# Mutating a minibinder against a RelE/ParE family toxin

The target was a bacterial RelE/ParE family toxin from a type II toxin-antitoxin system.

Target sequence: MPYEIILAPEAVEDLRGLRADVRQKVREAIETFLKYEPTKVSKSRIKRLRGMSRPQYRLRVDEIRVFYDVTDETVEILAIVPKLEAETWLAQEGEPDEGSSPSGNSERSI

Starting binder sequence: KKEEEEEETSAARRLRRRLAGTREAYLELFQEYLADFLALLKAAAYRAKKKKKKGGDGEEEAATRADLADYAWMFKLFAKILERFAREE

Here is the predicted structure of the unmutated complex.
Amino acid sequence: MPYEIILAPEAVEDLRGLRADVRQKVREAIETFLKYEPTKVSKSRIKRLRGMSRPQYRLRVDEIRVFYDVTDETVEILAIVPKLEAETWLAQEGEPDEGSSPSGNSERSI
Amino acid sequence: KKEEEEEETSAARRLRRRLAGTREAYLELFQEYLADFLALLKAAAYRAKKKKKKGGDGEEEAATRADLADYAWMFKLFAKILERFAREE
């Protein structure tokens, strides 16, 4: 049974900003790898992001990284960014694992 | 194996809040996507009128077809999102 794929508003904008040939490759990869087995970690396609509560996974499409969460039978794509911007996006938009939330001992920014 | 309800409750609450905050953003993006699509159709219709004098160029047809495939895919995604919002209302 296929997962329902949802793009967050930022991911819709990310897709619109891609060149047509890159966008086609990303679209095909999402349909190929995330529709049926979005949690199946593979050697170079899907990785589970340890230490992050959001996003949970990263799909690699050549020079593009697709960050997404899986909830029930839904894949929510959060961002579609170049690999060169992936660490920056994670630092700015990612939510670290709550298990590392100290009781205020390190001037947490939130 | 079944998911743990306590963590699902916290994650589910965050997801619901995020979806509620994105409903209007989705509608705005849908309208923008429709406007882009209509502009594409108008350009294609204009080129078709010009090509009535002479045969068209196959390369332009291929580029237009690729754009239409992108829009078709995105409209399917928008339909699912809008249906989801309607069901949850």

All structures and binding effects described here were predicted by computation, not measured at the bench.

## Y33F

The Y33F variant was expected to bind less tightly than the parent sequence, meaning the best design so far. In binder helix 1, Y33 had rested against target R16, whereas the variant could not be placed reliably on the target. Phenylalanine lacks only the hydroxyl, which suggested that this group mattered, although the contacts did not show why.

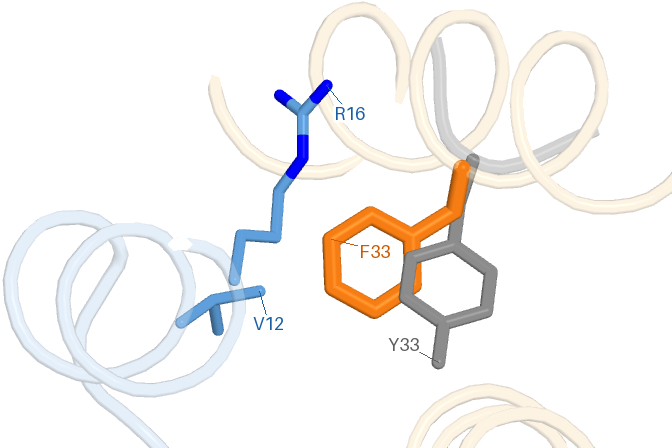
Y33F near target V12 and R16, with the old side chain in gray, the new one in orange and target residues in blue. Only one of the repeated predictions is pictured each time, with dashes for its possible hydrogen bonds; the discussion ignores those that don't recur across predictions.

## L77M

With L77M in place, predicted binding rose, and this became the parent sequence. In binder helix 3, leucine had touched target L7; methionine reached both I6 and L7 on that strand, and binder W73 also gained contact with L7. The longer, more flexible side chain probably fitted this hydrophobic patch better.

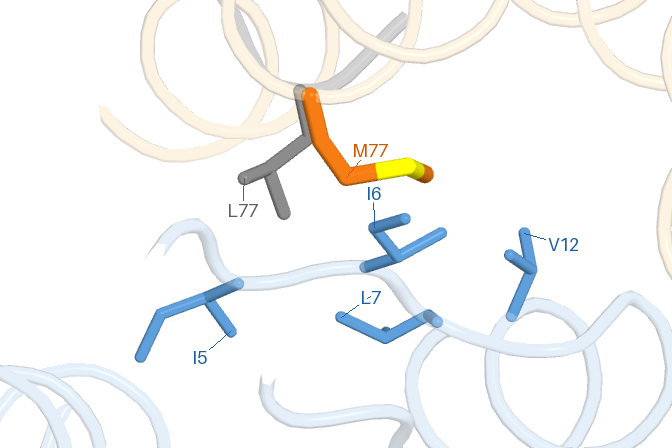
L77M beside target I5, I6, L7 and V12.

## L15I/I81N

Set against the parent sequence, L15I/I81N was far inferior in predicted binding. Binder L15 had lain against target T74 and E76, and binder I81 against target I6; the variant had no dependable binding mode. A polar asparagine beside I6 could be costly, as could a β-branched isoleucine in a helix, but their effects were not separated.

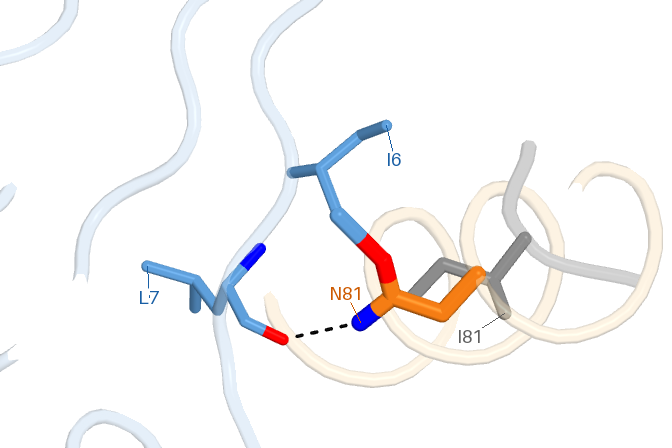
I81N beside target I6 and L7.

## L15H/R18T

The L15H/R18T variant was predicted to bind more weakly than the parent sequence. Neither new residue kept a steady hold on the target. Binder L15's packing and binder R18's salt bridge to target E76 disappeared, along with a hydrogen bond from binder R84 to target T74. Removing a positive charge near target R54 apparently did not make up for this.

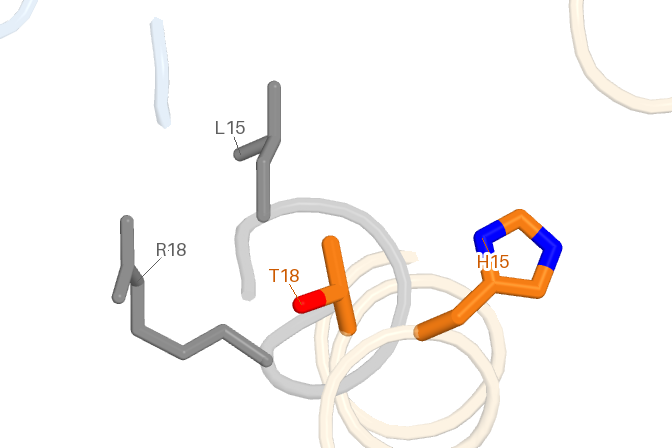
L15H and R18T, with the old binder superimposed on the new pose.

## L15A/Y26W

With L15A/Y26W in place, modelled binding fell steeply. Binder Y26 had nestled against target L7, A8 and P9 while hydrogen-bonding to the L7 backbone. No trustworthy complex emerged for the variant. Tryptophan is bulkier and lacks tyrosine's hydroxyl, while alanine offers less surface to target T74 and E76, so either could have contributed.

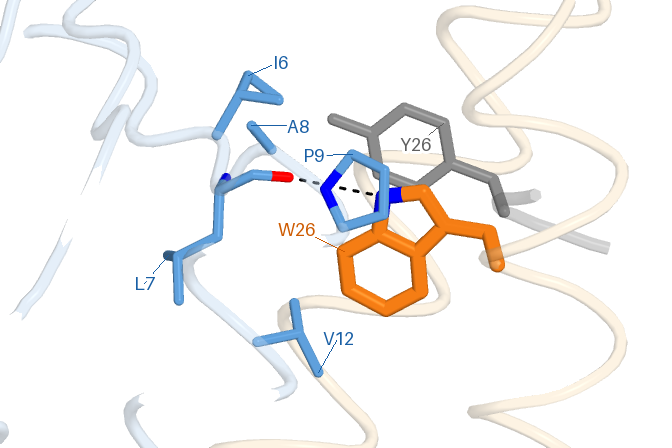
Y26W near target L7, A8 and P9.

## Y26F/Y33I

Compared with the parent sequence, Y26F/Y33I was inferior in computed binding. Binder F26 kept only target P9, losing the backbone hydrogen bond, and binder I33 kept target V12 but lost R16. The binder shifted: its M77 and F78 gained contacts, while its L15 and R18 let go of target E76. The tyrosines may therefore have helped to position the whole helix.

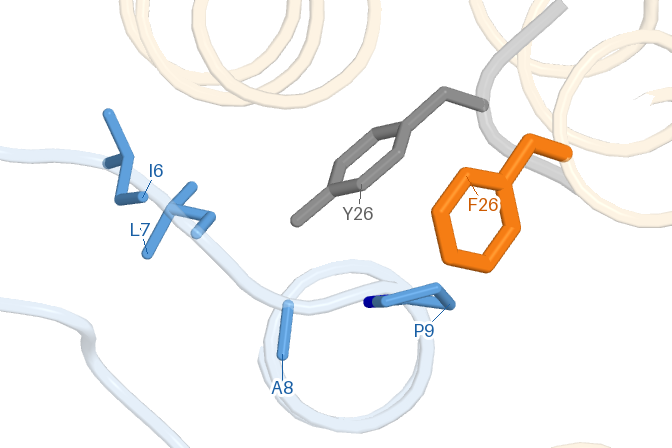
Y26F beside target I6, L7, A8 and P9.

## L29K/D67N

The L29K/D67N variant was expected to hold the target less tightly than the parent sequence. Binder L29 had covered target P9 and V12, and D67, in a binder loop, had formed a salt bridge with target R23. The variant's placement was uncertain, but putting a charge on a nonpolar patch and neutralizing a salt-bridge partner were both plausible costs.

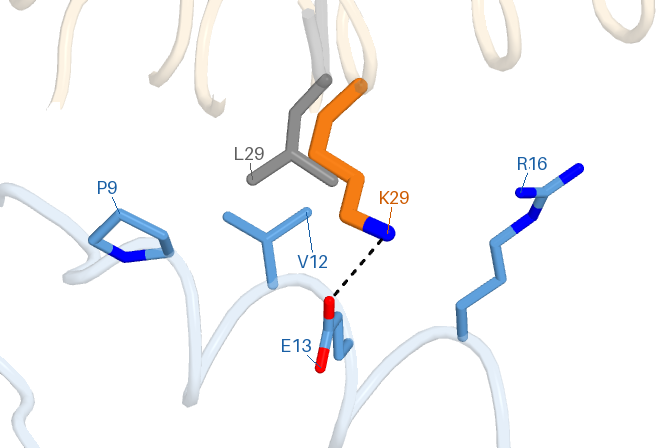
L29K near target P9, V12, E13 and R16.

## Y33D/M77L

With Y33D/M77L in place, predicted binding dropped sharply. M77L undid the earlier gain, and Y33D removed a ring that had lain across target V12 and R16. Aspartate might seem a natural partner for that arginine, but it is short and offers little packing surface. The complex was too uncertain to show any such pairing.

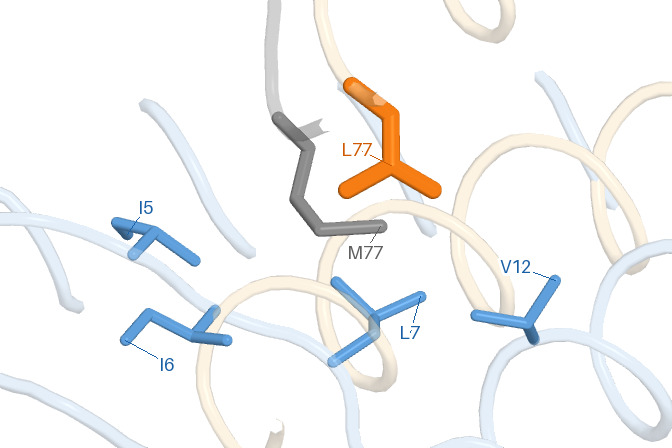
M77L near target I5, I6, L7 and V12, with the variant superimposed on the earlier design's pose.

## E5D/T22K

Set against the parent sequence, E5D/T22K was far superior in predicted binding, and both mutations were carried forward. Binder K22 preserved threonine's contact with target P9 and added a salt bridge to target E10, although binder D67 lost its bridge to target R23. Lysine can pack with its hydrocarbon stem while pairing its charged tip. That offered a plausible explanation, since binder position 5 made no steady contact before or after, but neither mutation was tested alone.

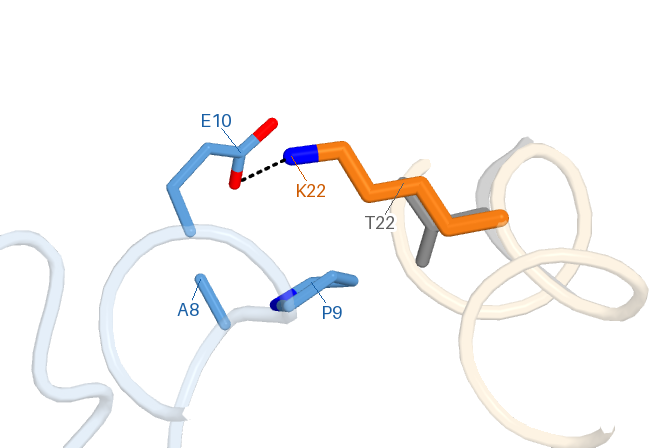
T22K beside target A8, P9 and E10.

## M77T/R84L

The M77T/R84L variant was predicted to bind much less tightly than the parent sequence. Binder T77 only grazed target I5 and L7, where methionine had packed against the strand. Binder L84 merely brushed target I6 and gave up arginine's salt bridge to target E4 and hydrogen bond to T74. Both replacements seemed too short to engage this strand well.

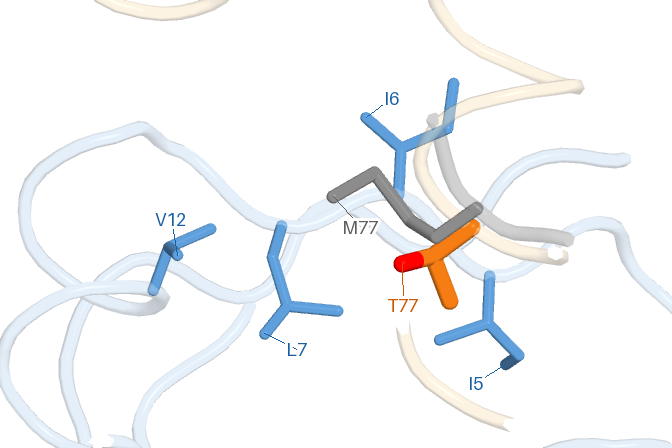
M77T beside target I5, I6, L7 and V12.

## R18N/Y26E

With R18N/Y26E in place, computed binding fell a long way. The mutations removed the binder's charged partner for target E76 and its ring against target L7, A8 and P9, and no convincing arrangement was found. Glutamate would probably be costly to bury there and, when charged, cannot donate a hydrogen bond as tyrosine can.

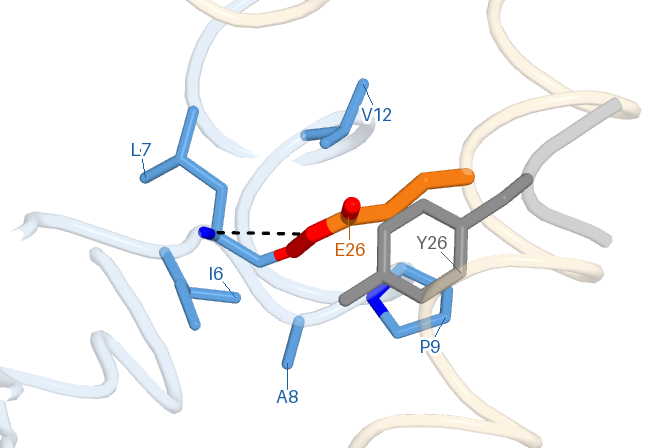
Y26E near target L7, A8 and P9.

## G21R

Compared with the parent sequence, G21R was inferior in modelled binding. Neither glycine nor arginine engaged the target steadily, yet nearby contacts changed. Binder K22 gained a salt bridge to target E76, while binder L15 left target T74 and E76, and binder R18 stopped packing against target R54. The cost thus appeared to be indirect.

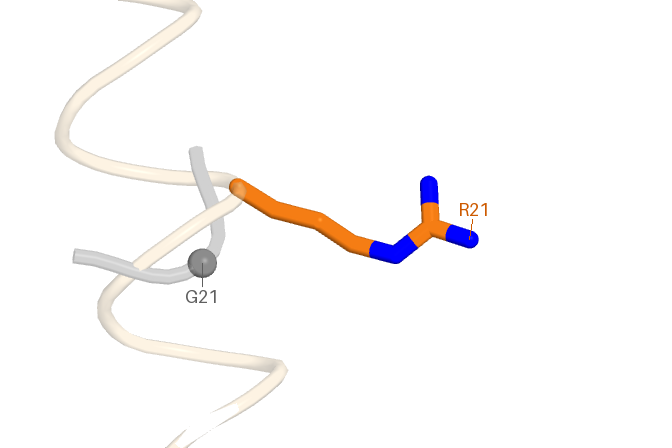
G21R, with the old binder superimposed on the new pose.

## Y26K/D70N

The Y26K/D70N variant was expected to bind far more weakly than the parent sequence. Binder D70 had formed salt bridges with target R23 and R27, which neutral asparagine cannot do, and lysine was unlikely to reproduce binder Y26's fit against the target backbone. These remained inferences, because the variant's position could not be established.

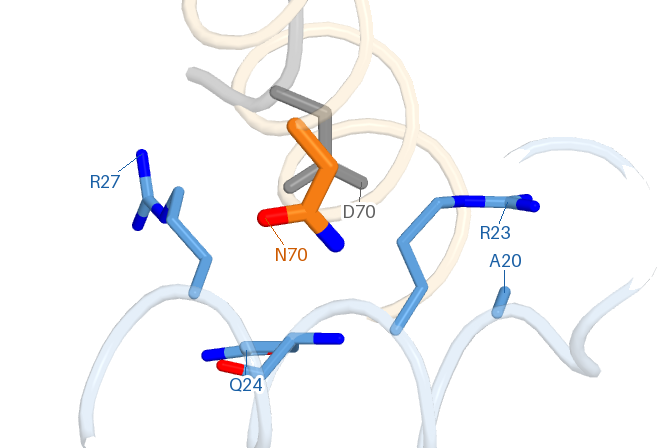
D70N near target A20, R23, Q24 and R27.

## Y33T/D70S

With Y33T/D70S in place, predicted binding declined greatly. Binder T33 scarcely reached target V12 and R16. Binder S70 touched and hydrogen-bonded to target R23, but the aspartate's salt bridges were gone. Binder D67 regained its bridge to R23, while binder M74 and M77 lost target V12 and I6, respectively. The new contacts seemed a poor exchange for the old.

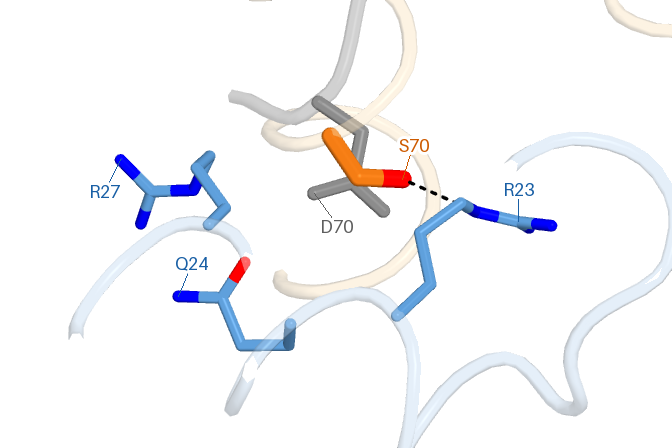
D70S beside target R23, Q24 and R27.

## R84Y

Set against the parent sequence, R84Y was inferior in predicted binding. Tyrosine retained the packing against target I6 and the hydrogen bond to target T74, but lost the salt bridge to target E4, which now lay near binder E83, another negative charge. This single mutation suggested that arginine's charge was valuable here.

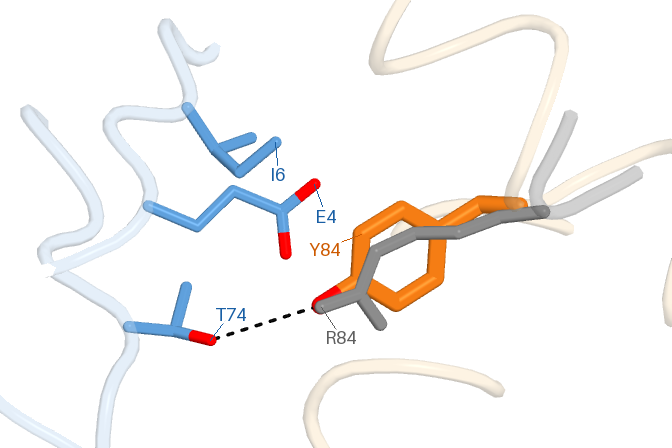
R84Y beside target E4, I6 and T74.

## A25S/M74F

The A25S/M74F variant was predicted to bind much less tightly than the parent sequence. Binder S25 still touched target P9, while binder position 74 traded target V12 for target L15. A rigid ring or a polar serine may have suited these nonpolar surfaces poorly, but the contacts did not explain so large a loss.

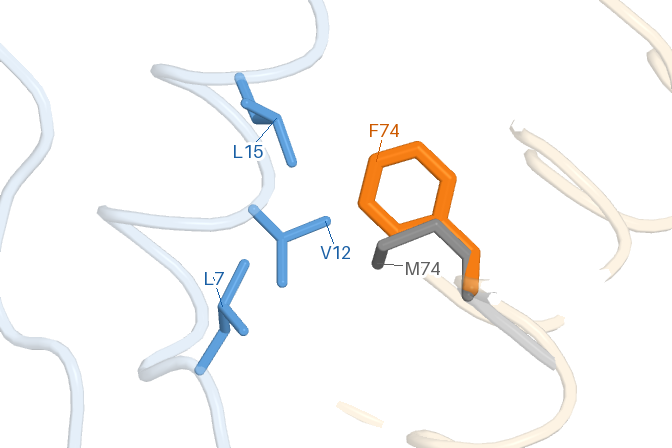
M74F near target L7, V12 and L15.

## A66L/K80I

With A66L/K80I in place, predicted binding rose, and both mutations were kept. In a binder loop, L66 leaned on target R23, where alanine had made no steady contact. Binder I80 kept lysine's contact with target E4 and added target I6, which binder R84 relinquished. Binder L15 also gained target T71. The added packing presumably outweighed new like-charge approaches, of binder K22 to target R54 and binder E32 to target E13, though neither mutation could be credited alone.

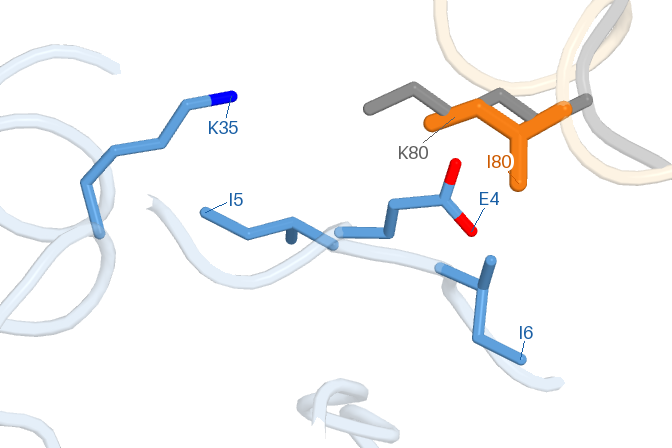
K80I near target E4, I5, I6 and K35.

## The final design

The best design carried E5D/T22K/A66L/L77M/K80I. Its interface was modelled with confidence, and it was predicted to bind far better than the starting binder.

Final binder sequence: KKEEDEEETSAARRLRRRLAGKREAYLELFQEYLADFLALLKAAAYRAKKKKKKGGDGEEEAATRLDLADYAWMFKMFAIILERFAREE

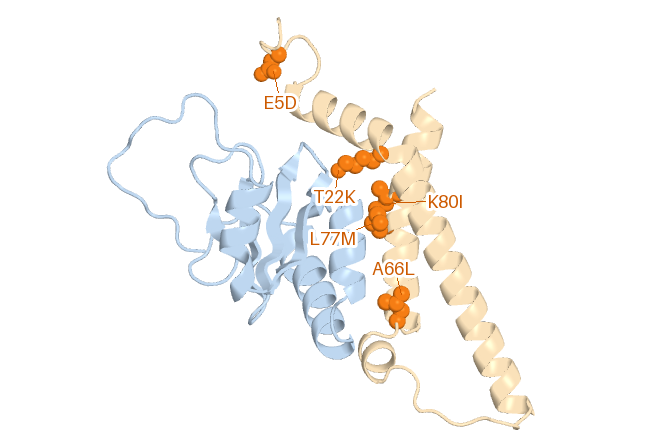
The whole final complex, with the target in pale blue, the binder in pale orange and side chains that differ from the start as orange spheres.

## What this target wants from a binder

The predictions favored hydrophobic cover for the target strand around I6 and L7, supplied by binder W73, M77, I80 and I81. The clearest evidence was for methionine over leucine at 77. Along binder helix 1, they favored Y26 bonded to the target L7 backbone, L29 over target P9 and V12, and Y33 against target V12 and R16.

Around this core, the favored designs matched charges: binder R18, K22 and R84 met target E76, E10 and E4, respectively, and binder D70 met target R23 and R27, with binder L66 also packing against R23. Binder E32 and D36 paired with target R16 but were never varied.

The predictions argued against replacing either interface tyrosine, even with another aromatic residue, putting polar side chains on hydrophobic patches, or neutralizing salt-bridge partners. Extra bulk was no general remedy, as variants with binder R21 or F74 fared worse. Because most mutations came in pairs, many of these preferences remained tentative for any one position.